# Tuning an antibody against a coenzyme PQQ synthesis protein

The target is a coenzyme PQQ synthesis protein from Actinomycetes, or possibly one domain of it. The site of interest combines a beta strand, the loop that follows it and a neighbouring helix.

Target sequence: MKIHSDRIAWQEIDGELVLLDLVSSSYLTTNQTGAFLAKLLQEEHTRDELASALVAEYEIDEAQAGADTDSFLSALSELDLLES

The binder is an antibody Fv with a heavy chain (HC) and a light chain (LC), each numbered sequentially.

Starting design: VH: EVQLVESGGGLVQPGGSLRLSCAASGFTFSKYSMNWVRQAPGKGLEWVGEIEVIDGSITTHYAESVKGRFTISRDDSKNSLYLQMNSLKTEDTAVYYCARDAYVYQGDVFQQDLNAPWGQGTTVTVSS VL: DIVMTQTPLSLSVTPGQPASISCKSSQSLRDSRGSTFLNWVLQKPGQSPQRLIYEISNRYSGVPDRFSGSGSGTDFTLKISRVEAEDVGVYYCMQDGRGYTFGQGTKLEIK

Modelled complex:
Amino acid sequence: MKIHSDRIAWQEIDGELVLLDLVSSSYLTTNQTGAFLAKLLQEEHTRDELASALVAEYEIDEAQAGADTDSFLSALSELDLLES
Amino acid sequence: EVQLVESGGGLVQPGGSLRLSCAASGFTFSKYSMNWVRQAPGKGLEWVGEIEVIDGSITTHYAESVKGRFTISRDDSKNSLYLQMNSLKTEDTAVYYCARDAYVYQGDVFQQDLNAPWGQGTTVTVSS
Amino acid sequence: DIVMTQTPLSLSVTPGQPASISCKSSQSLRDSRGSTFLNWVLQKPGQSPQRLIYEISNRYSGVPDRFSGSGSGTDFTLKISRVEAEDVGVYYCMQDGRGYTFGQGTKLEIK
Repeated sequence: MKIHSDRIAWQEIDGELVLLDLVSSSYLTTNQTGAFLAKLLQEEHTRDELASALVAEYEIDEAQAGADTDSFLSALSELDLLES
Repeated sequence: EVQLVESGGGLVQPGGSLRLSCAASGFTFSKYSMNWVRQAPGKGLEWVGEIEVIDGSITTHYAESVKGRFTISRDDSKNSLYLQMNSLKTEDTAVYYCARDAYVYQGDVFQQDLNAPWGQGTTVTVSS
Repeated sequence: DIVMTQTPLSLSVTPGQPASISCKSSQSLRDSRGSTFLNWVLQKPGQSPQRLIYEISNRYSGVPDRFSGSGSGTDFTLKISRVEAEDVGVYYCMQDGRGYTFGQGTKLEIK
């Protein structure tokens, strides 16, 4: 799964992640773990790869990383920001 | 492009009823909270009410001046917002605008829109 | 209930000169998530309202950079660095976090 690469521009401005939707003229902000996952989702990844990357980056347990990943992917899906 | 088009305005006598519509296009209507705003002749903008969408749940809120007389509804299958106005008074005379909220919360994700235009308005005149 | 108070209510400006409009809210416009829902809206003569500024200081798409917003807490300011003829109209501060609340409006004219 992957963020729509042809309509979303990722930018870091003053240390903050901003995702710009070039089609809808909107931007997205999220918490720290969401920003990390969004950066990875500029390329194709599985749900399990994303959860594993959270464990490695933030040293959280696998259950929490899984829950955070699932919650974030669900939010992106509801906003129609994921490629199927 | 995002567009909102109000309709249904007209001349009505005090105590009468009128239903306004707002046709939406260019965005996913069902995820946005919507508002009605009015402007009496020569006056400022006045909020009438909202139909709020929070995690798929719908709630309505009204200004005290219209509570009990006005009802906001929506039909997401038709991309339409409605304002049912009953027991109309001369002070309800105004141009009525629909407005879409310019942001959406979904879980921990906040979406801010950089365009959220208002409609052109529809005129309601309540006069004997 | 939130009350929003603008000053001045009328402003006459020579073209090319700056303009400044103040807005004070009766209570904080910051929600529990940390966003501040203070906006500025312009209504040009004979037109519907158009959005200028969201969250205190951020311009909507197509809004010239001569428009800037600032403030915190309950005190907010809209500045136009160099007023142009197309800037005439009525400026409203507005909160959009809990329904909408508008200031009284500030009419901007060219002299």

At the start, the third HC loop, CDR-H3, forms backbone hydrogen bonds with target strand residues Ser25, Tyr27 and Thr29, and leans on the helix around Ala75 and Leu79. All structures and outcomes here come from computational prediction, and none is measured. Each mutant is built from, and compared with, the best design so far: the working design.

## HC Asn115Met

Q: HC Asn115 only grazes target Ser25. What happens with methionine here?

A: Predicted affinity decreases sharply, and no reliable binding pose emerges. So faint a contact does not explain the loss, though asparagine may help shape the loop.

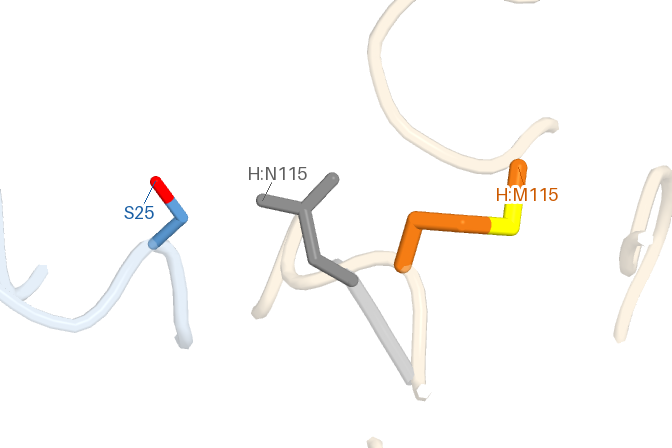
HC Asn115Met overlaid on the earlier design's pose near target Ser25, with the old side chain gray, the new one orange and the target blue. In every panel, a dashed line is a polar contact in that particular model; the discussion ignores those that don't recur across predictions.

## HC Leu114Ile

Q: HC Leu114 pairs its backbone with target Ser25 and rests against Ser25 and Tyr27. How does its isomer isoleucine compare?

A: Predicted affinity is about the same, so leucine stays. Isoleucine keeps both Ser25 interactions but loses the Tyr27 contact, which suggests that this contact contributes little.

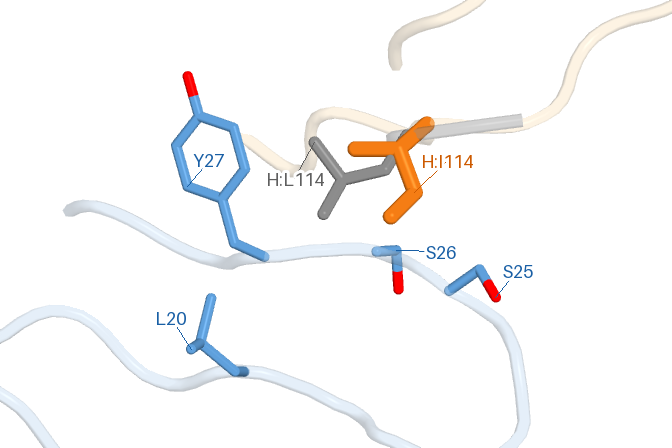
HC Leu114Ile beside target Leu20, Ser25, Ser26 and Tyr27.

## HC Asp113Leu/Leu114Tyr

Q: HC Asp113 lies against target Ser26, and HC Leu114 against Ser25 and Tyr27. What do leucine and tyrosine do in their places?

A: Predicted affinity is far lower, and the complex cannot be modelled with confidence. The added bulk may disturb the strand pairing, but neither swap can be blamed individually.

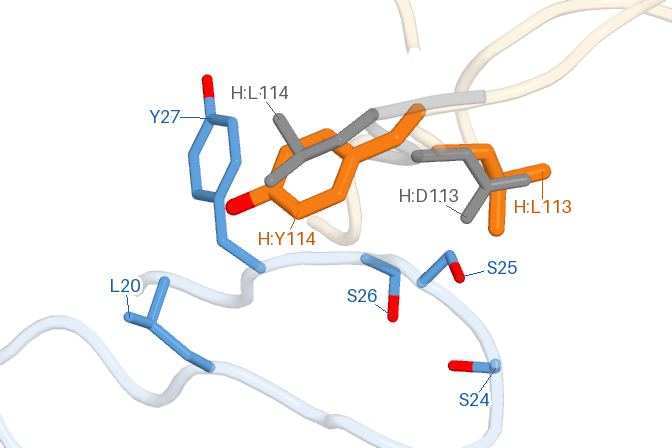
HC Asp113Leu/Leu114Tyr with target Leu20 and Ser24 through Tyr27.

## HC Gln111Leu/Asp113Asn

Q: HC Gln111 and Asp113 both touch target Ser26. What if the first becomes hydrophobic and the second loses its charge?

A: The pair brings a large decrease in predicted affinity, with no dependable pose. Polar Ser26 may prefer its original partners, although the two effects cannot be separated.

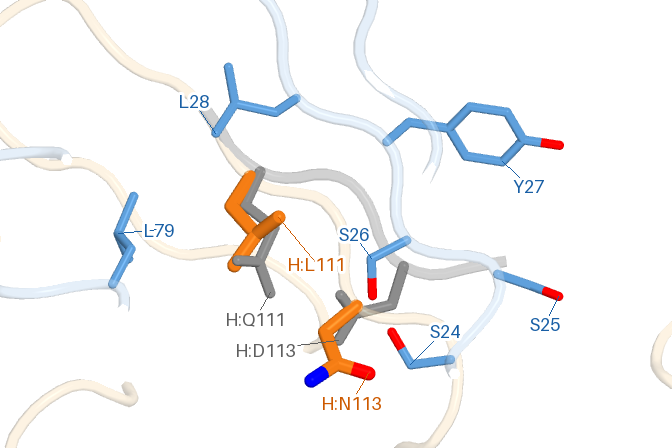
HC Gln111Leu/Asp113Asn with target Ser24 through Leu28 and Leu79.

## HC Val109Leu

Q: HC Val109 sits between strand and helix, in a hydrophobic pocket lined by target Leu28, Phe72, Ala75 and Leu79. How does leucine fare there?

A: Predicted affinity is much lower, and the antibody's placement becomes uncertain. Leucine is hydrophobic too, so shape is the likely problem: it branches one carbon farther from the backbone than valine.

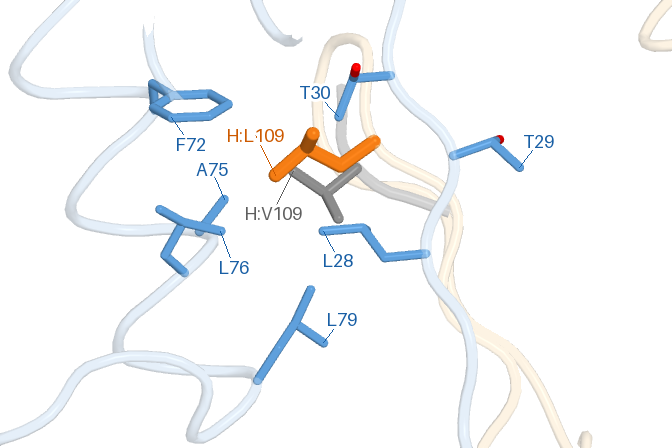
HC Val109Leu among target Leu28, Phe72, Ala75, Leu76 and Leu79.

## HC Leu114Ile/LC Tyr54Leu

Q: HC Leu114 and the framework residue LC Tyr54 both contact target Tyr27. What follows when they become isoleucine and leucine, respectively?

A: Predicted affinity decreases steeply, leaving no trustworthy pose. Because HC Leu114Ile alone is neutral, suspicion falls on LC Tyr54Leu or on the combination. The lost aromatic ring may support target Tyr27 or the antibody's own loop.

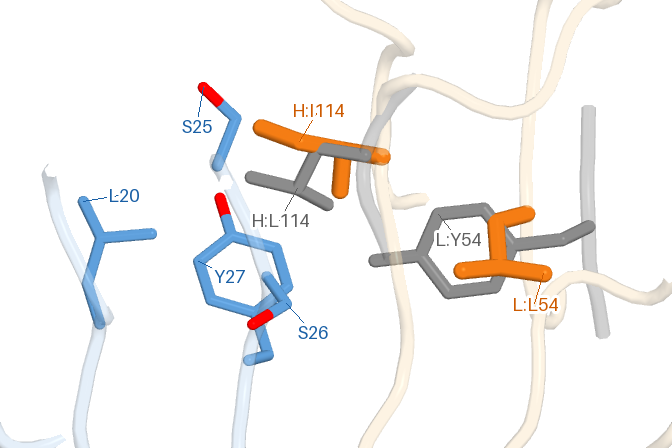
HC Leu114Ile/LC Tyr54Leu with target Leu20, Ser25, Ser26 and Tyr27.

## HC Val109Ile

Q: HC Val109 nestles among target Leu28, Phe72, Ala75 and Leu79. How does isoleucine fare there?

A: Predicted affinity increases greatly, and this mutant becomes the working design. Ile109 keeps valine's contacts and also reaches target Leu76, while HC Lys31 gains a salt bridge to target Glu78. Isoleucine adds a carbon but preserves valine's beta branch, so it probably fills the pocket in a way leucine cannot.

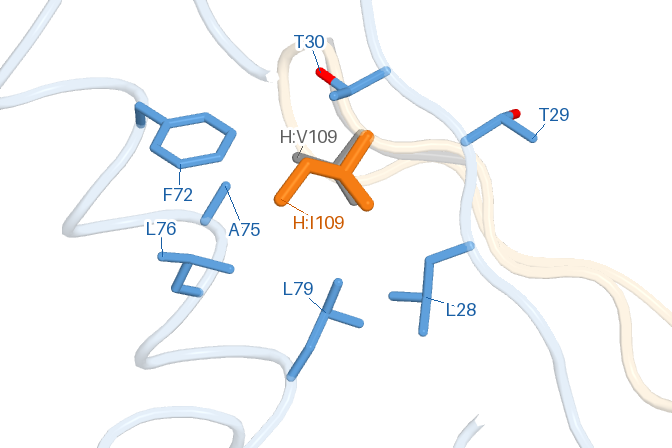
HC Val109Ile among target Leu28, Phe72, Ala75, Leu76 and Leu79.

## HC Phe110Leu/Gln111Trp

Q: HC Phe110 pairs its backbone with target Thr29, and HC Gln111 now touches target Ser26 and Leu28. What is the effect of leucine and tryptophan here?

A: Predicted affinity is far lower, and no convincing complex appears. Tryptophan may crowd the strand, or the phenylalanine ring may be needed to brace the loop. This mutant cannot distinguish the two.

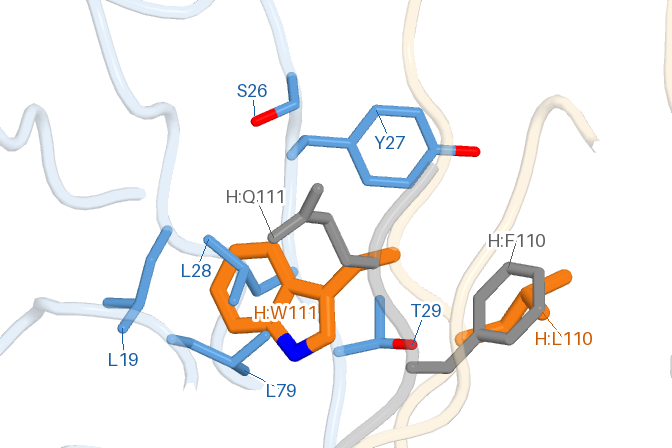
HC Phe110Leu/Gln111Trp overlaid on the earlier design's pose, near target Ser26 through Thr29 and Leu79.

## HC Gln106Val

Q: HC Gln106 lies on the target helix at Ala75, Glu78 and Leu79. What does a shorter, nonpolar valine do?

A: Predicted affinity is higher, and the swap is carried forward. Valine touches the same residues, although the salt bridge from HC Lys31 to target Glu78 disappears. A compact hydrophobic group plausibly suits Ala75 and Leu79 better than a flexible amide does.

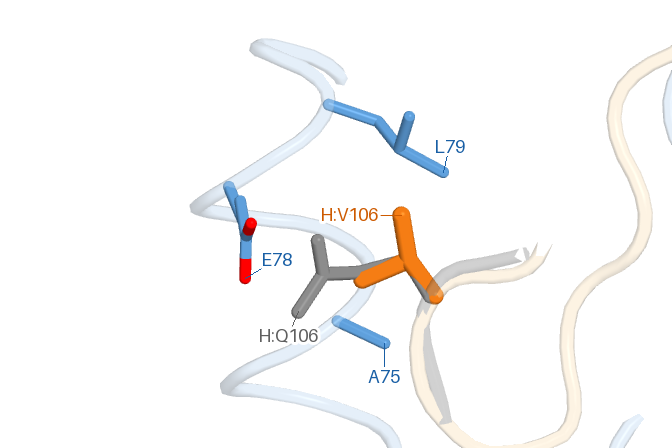
HC Gln106Val against target Ala75, Glu78 and Leu79.

## HC Gln112Val

Q: HC Gln112 makes a backbone hydrogen bond with target Tyr27. What about valine, a common strand residue?

A: Predicted affinity decreases, so glutamine stays. The backbone bond survives, leaving the loss unexplained by the contacts.

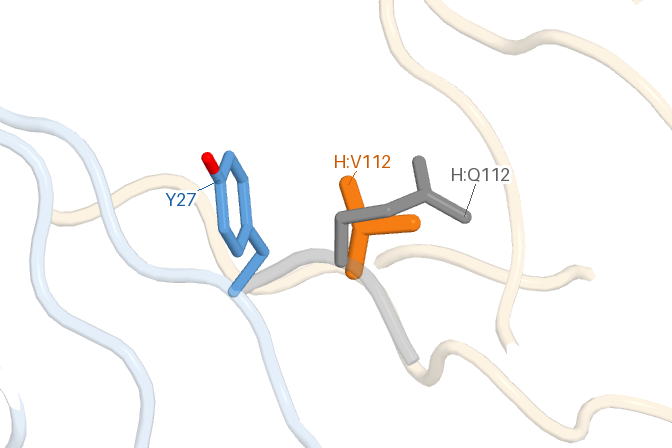
HC Gln112Val beside target Tyr27.

## HC Val104Arg/LC Ser35Arg

Q: Neither HC Val104 in CDR-H3 nor LC Ser35 in CDR-L1 touches the target consistently. What if both become arginine?

A: Predicted affinity increases, and both swaps join the working design. HC Arg104 forms a salt bridge with target Glu78, LC Arg35 hydrogen bonds to target Thr29, and HC Gln111 gains a hydrogen bond to target Ser26. Arginine's length probably brings these polar partners within reach, but the credit belongs to the pair.

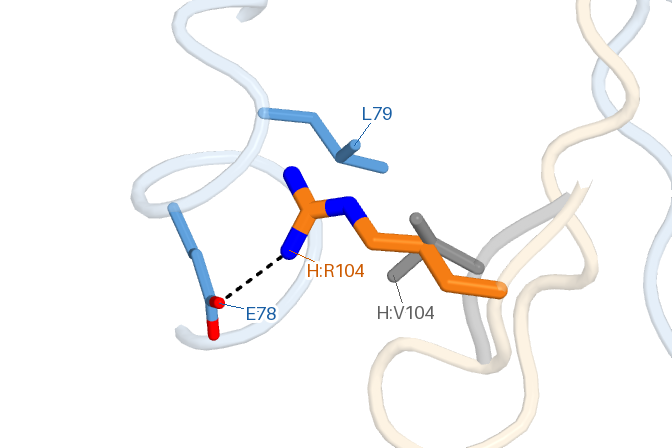
HC Val104Arg near target Glu78 and Leu79.

## HC Arg104Trp

Q: HC Arg104 pairs with the negative charge of target Glu78. How does tryptophan compare?

A: Predicted affinity is much lower, and arginine is kept. Tryptophan loses the salt bridge and merely brushes target Leu79, suggesting that charge matters more than size here.

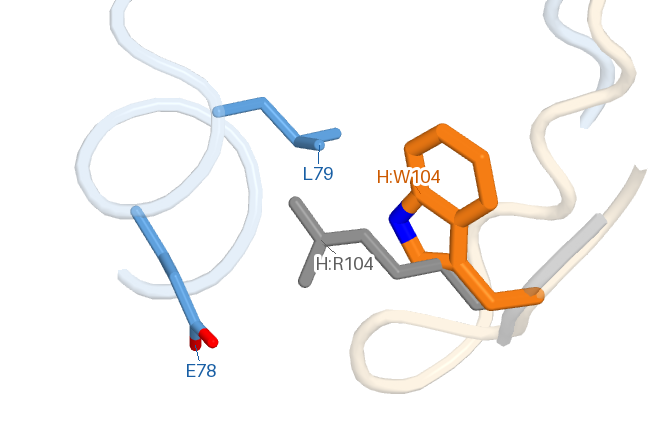
HC Arg104Trp near target Glu78 and Leu79.

## HC Leu114Arg

Q: HC Leu114 still bonds to the backbone of target Ser25 and touches Ser25 and Tyr27. What does a positive charge do here?

A: Predicted affinity hardly moves, and the working design stands. Arginine keeps all these contacts, perhaps because its aliphatic stem substitutes for leucine.

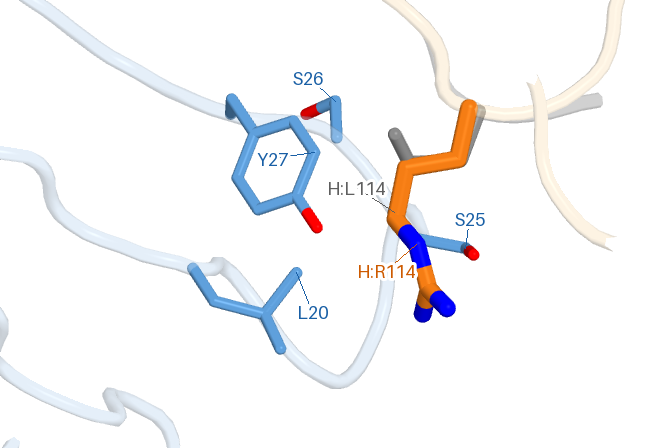
HC Leu114Arg beside target Leu20, Ser25, Ser26 and Tyr27.

## HC Asp113Gly/Leu114Asp

Q: HC Asp113 now only skims target Ser25 and Ser26, while HC Leu114 meets Ser25 and Tyr27. What happens with glycine and aspartate in their places?

A: Predicted affinity is essentially unchanged, and neither swap is adopted. The contacts persist, including the bond to the Ser25 backbone, so the main chain seems to do most of the work here.

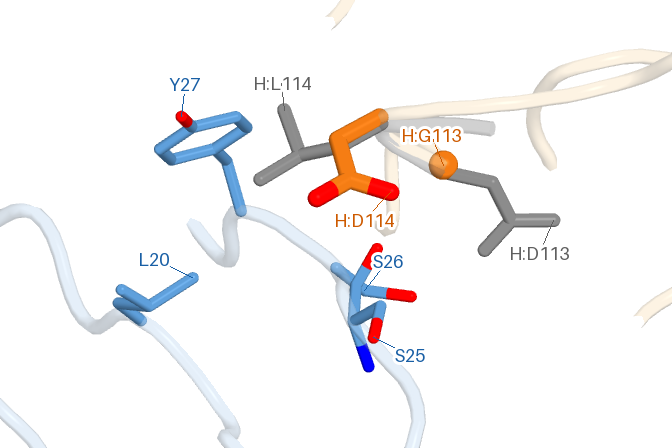
HC Asp113Gly/Leu114Asp with target Leu20, Ser25, Ser26 and Tyr27.

## HC Lys31Asn

Q: HC Lys31, in CDR-H1, makes only glancing contact with target Glu78. Does asparagine change anything?

A: Predicted affinity holds about level, and lysine stays. Asparagine has no stable target contact. With HC Arg104 engaging Glu78, the lysine is probably dispensable.

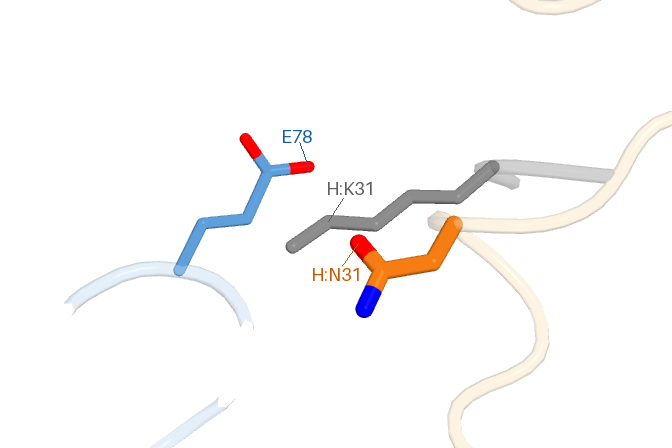
HC Lys31Asn with target Glu78.

## HC Leu114Val

Q: HC Leu114 rests on target Ser25 and Tyr27. What if it shrinks to valine?

A: There is no real change in predicted affinity, so leucine remains. Valine preserves both contacts and the backbone bond to Ser25, which again appears to matter more than the side chain.

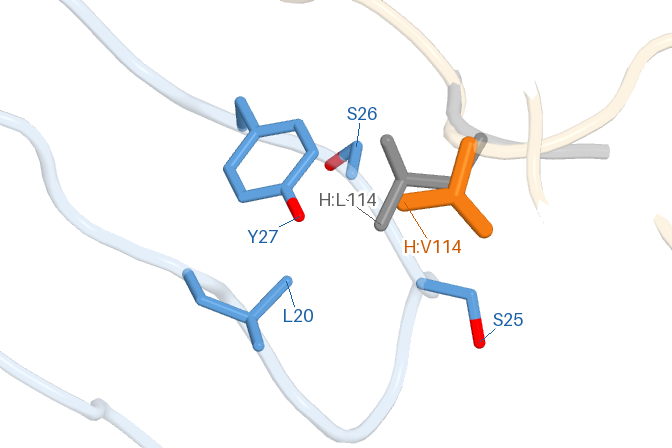
HC Leu114Val beside target Leu20, Ser25, Ser26 and Tyr27.

## HC Gln112Phe

Q: HC Gln112 pairs with the backbone of target Tyr27. How does an aromatic phenylalanine do?

A: Predicted affinity is lower, and the swap is dropped. The backbone bond remains, and HC Asp113 even gains a hydrogen bond to target Ser26, so the contacts do not account for the result. Since valine also fares worse, this position may prefer a polar side chain.

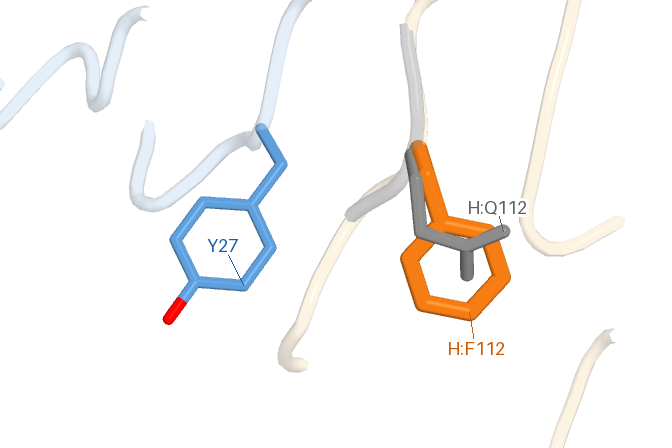
HC Gln112Phe beside target Tyr27.

## The final design

The best design overall carries HC Val104Arg/Gln106Val/Val109Ile and LC Ser35Arg. Its predicted affinity is far higher than the starting design's, and its interface is modelled with confidence.

Final sequence: VH: EVQLVESGGGLVQPGGSLRLSCAASGFTFSKYSMNWVRQAPGKGLEWVGEIEVIDGSITTHYAESVKGRFTISRDDSKNSLYLQMNSLKTEDTAVYYCARDAYRYVGDIFQQDLNAPWGQGTTVTVSS VL: DIVMTQTPLSLSVTPGQPASISCKSSQSLRDSRGRTFLNWVLQKPGQSPQRLIYEISNRYSGVPDRFSGSGSGTDFTLKISRVEAEDVGVYYCMQDGRGYTFGQGTKLEIK

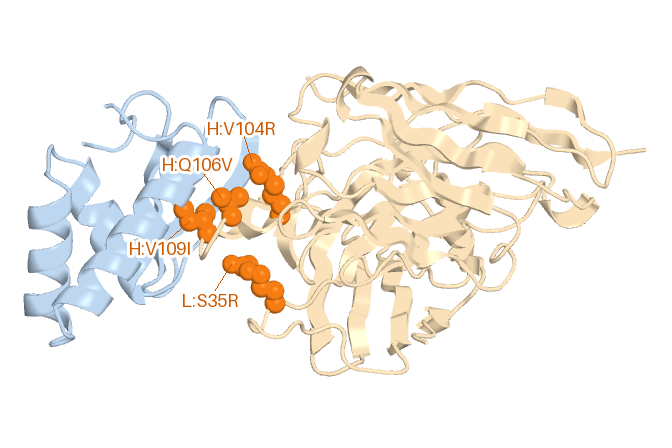
The whole final complex, with the target pale blue, the binder pale orange and side chains that differ from the start as orange spheres.

## What this target wants

Along the target strand, the predictions favor backbone pairing: HC Phe110, Gln112 and Leu114 bond to target Thr29, Tyr27 and Ser25, while HC Asp108 holds the adjoining Thr30 and Asn31. Toward the helix, they favor beta-branched hydrophobic residues, with isoleucine at HC 109 in the pocket and valine at HC 106 over target Ala75 and Leu79. They also favor arginine at HC 104 facing target Glu78. LC Arg35 reaches target Thr29, though its separate value is untested.

HC 114 is permissive, accepting isoleucine, valine, arginine and, alongside Gly113, aspartate. The predictions argue against leucine at HC 109, tryptophan at HC 104, methionine at HC 115, and valine or phenylalanine at HC 112. Paired swaps also suggest keeping HC Phe110, HC Gln111 and LC Tyr54, and avoiding bulky hydrophobic residues at HC 113 and 114 together.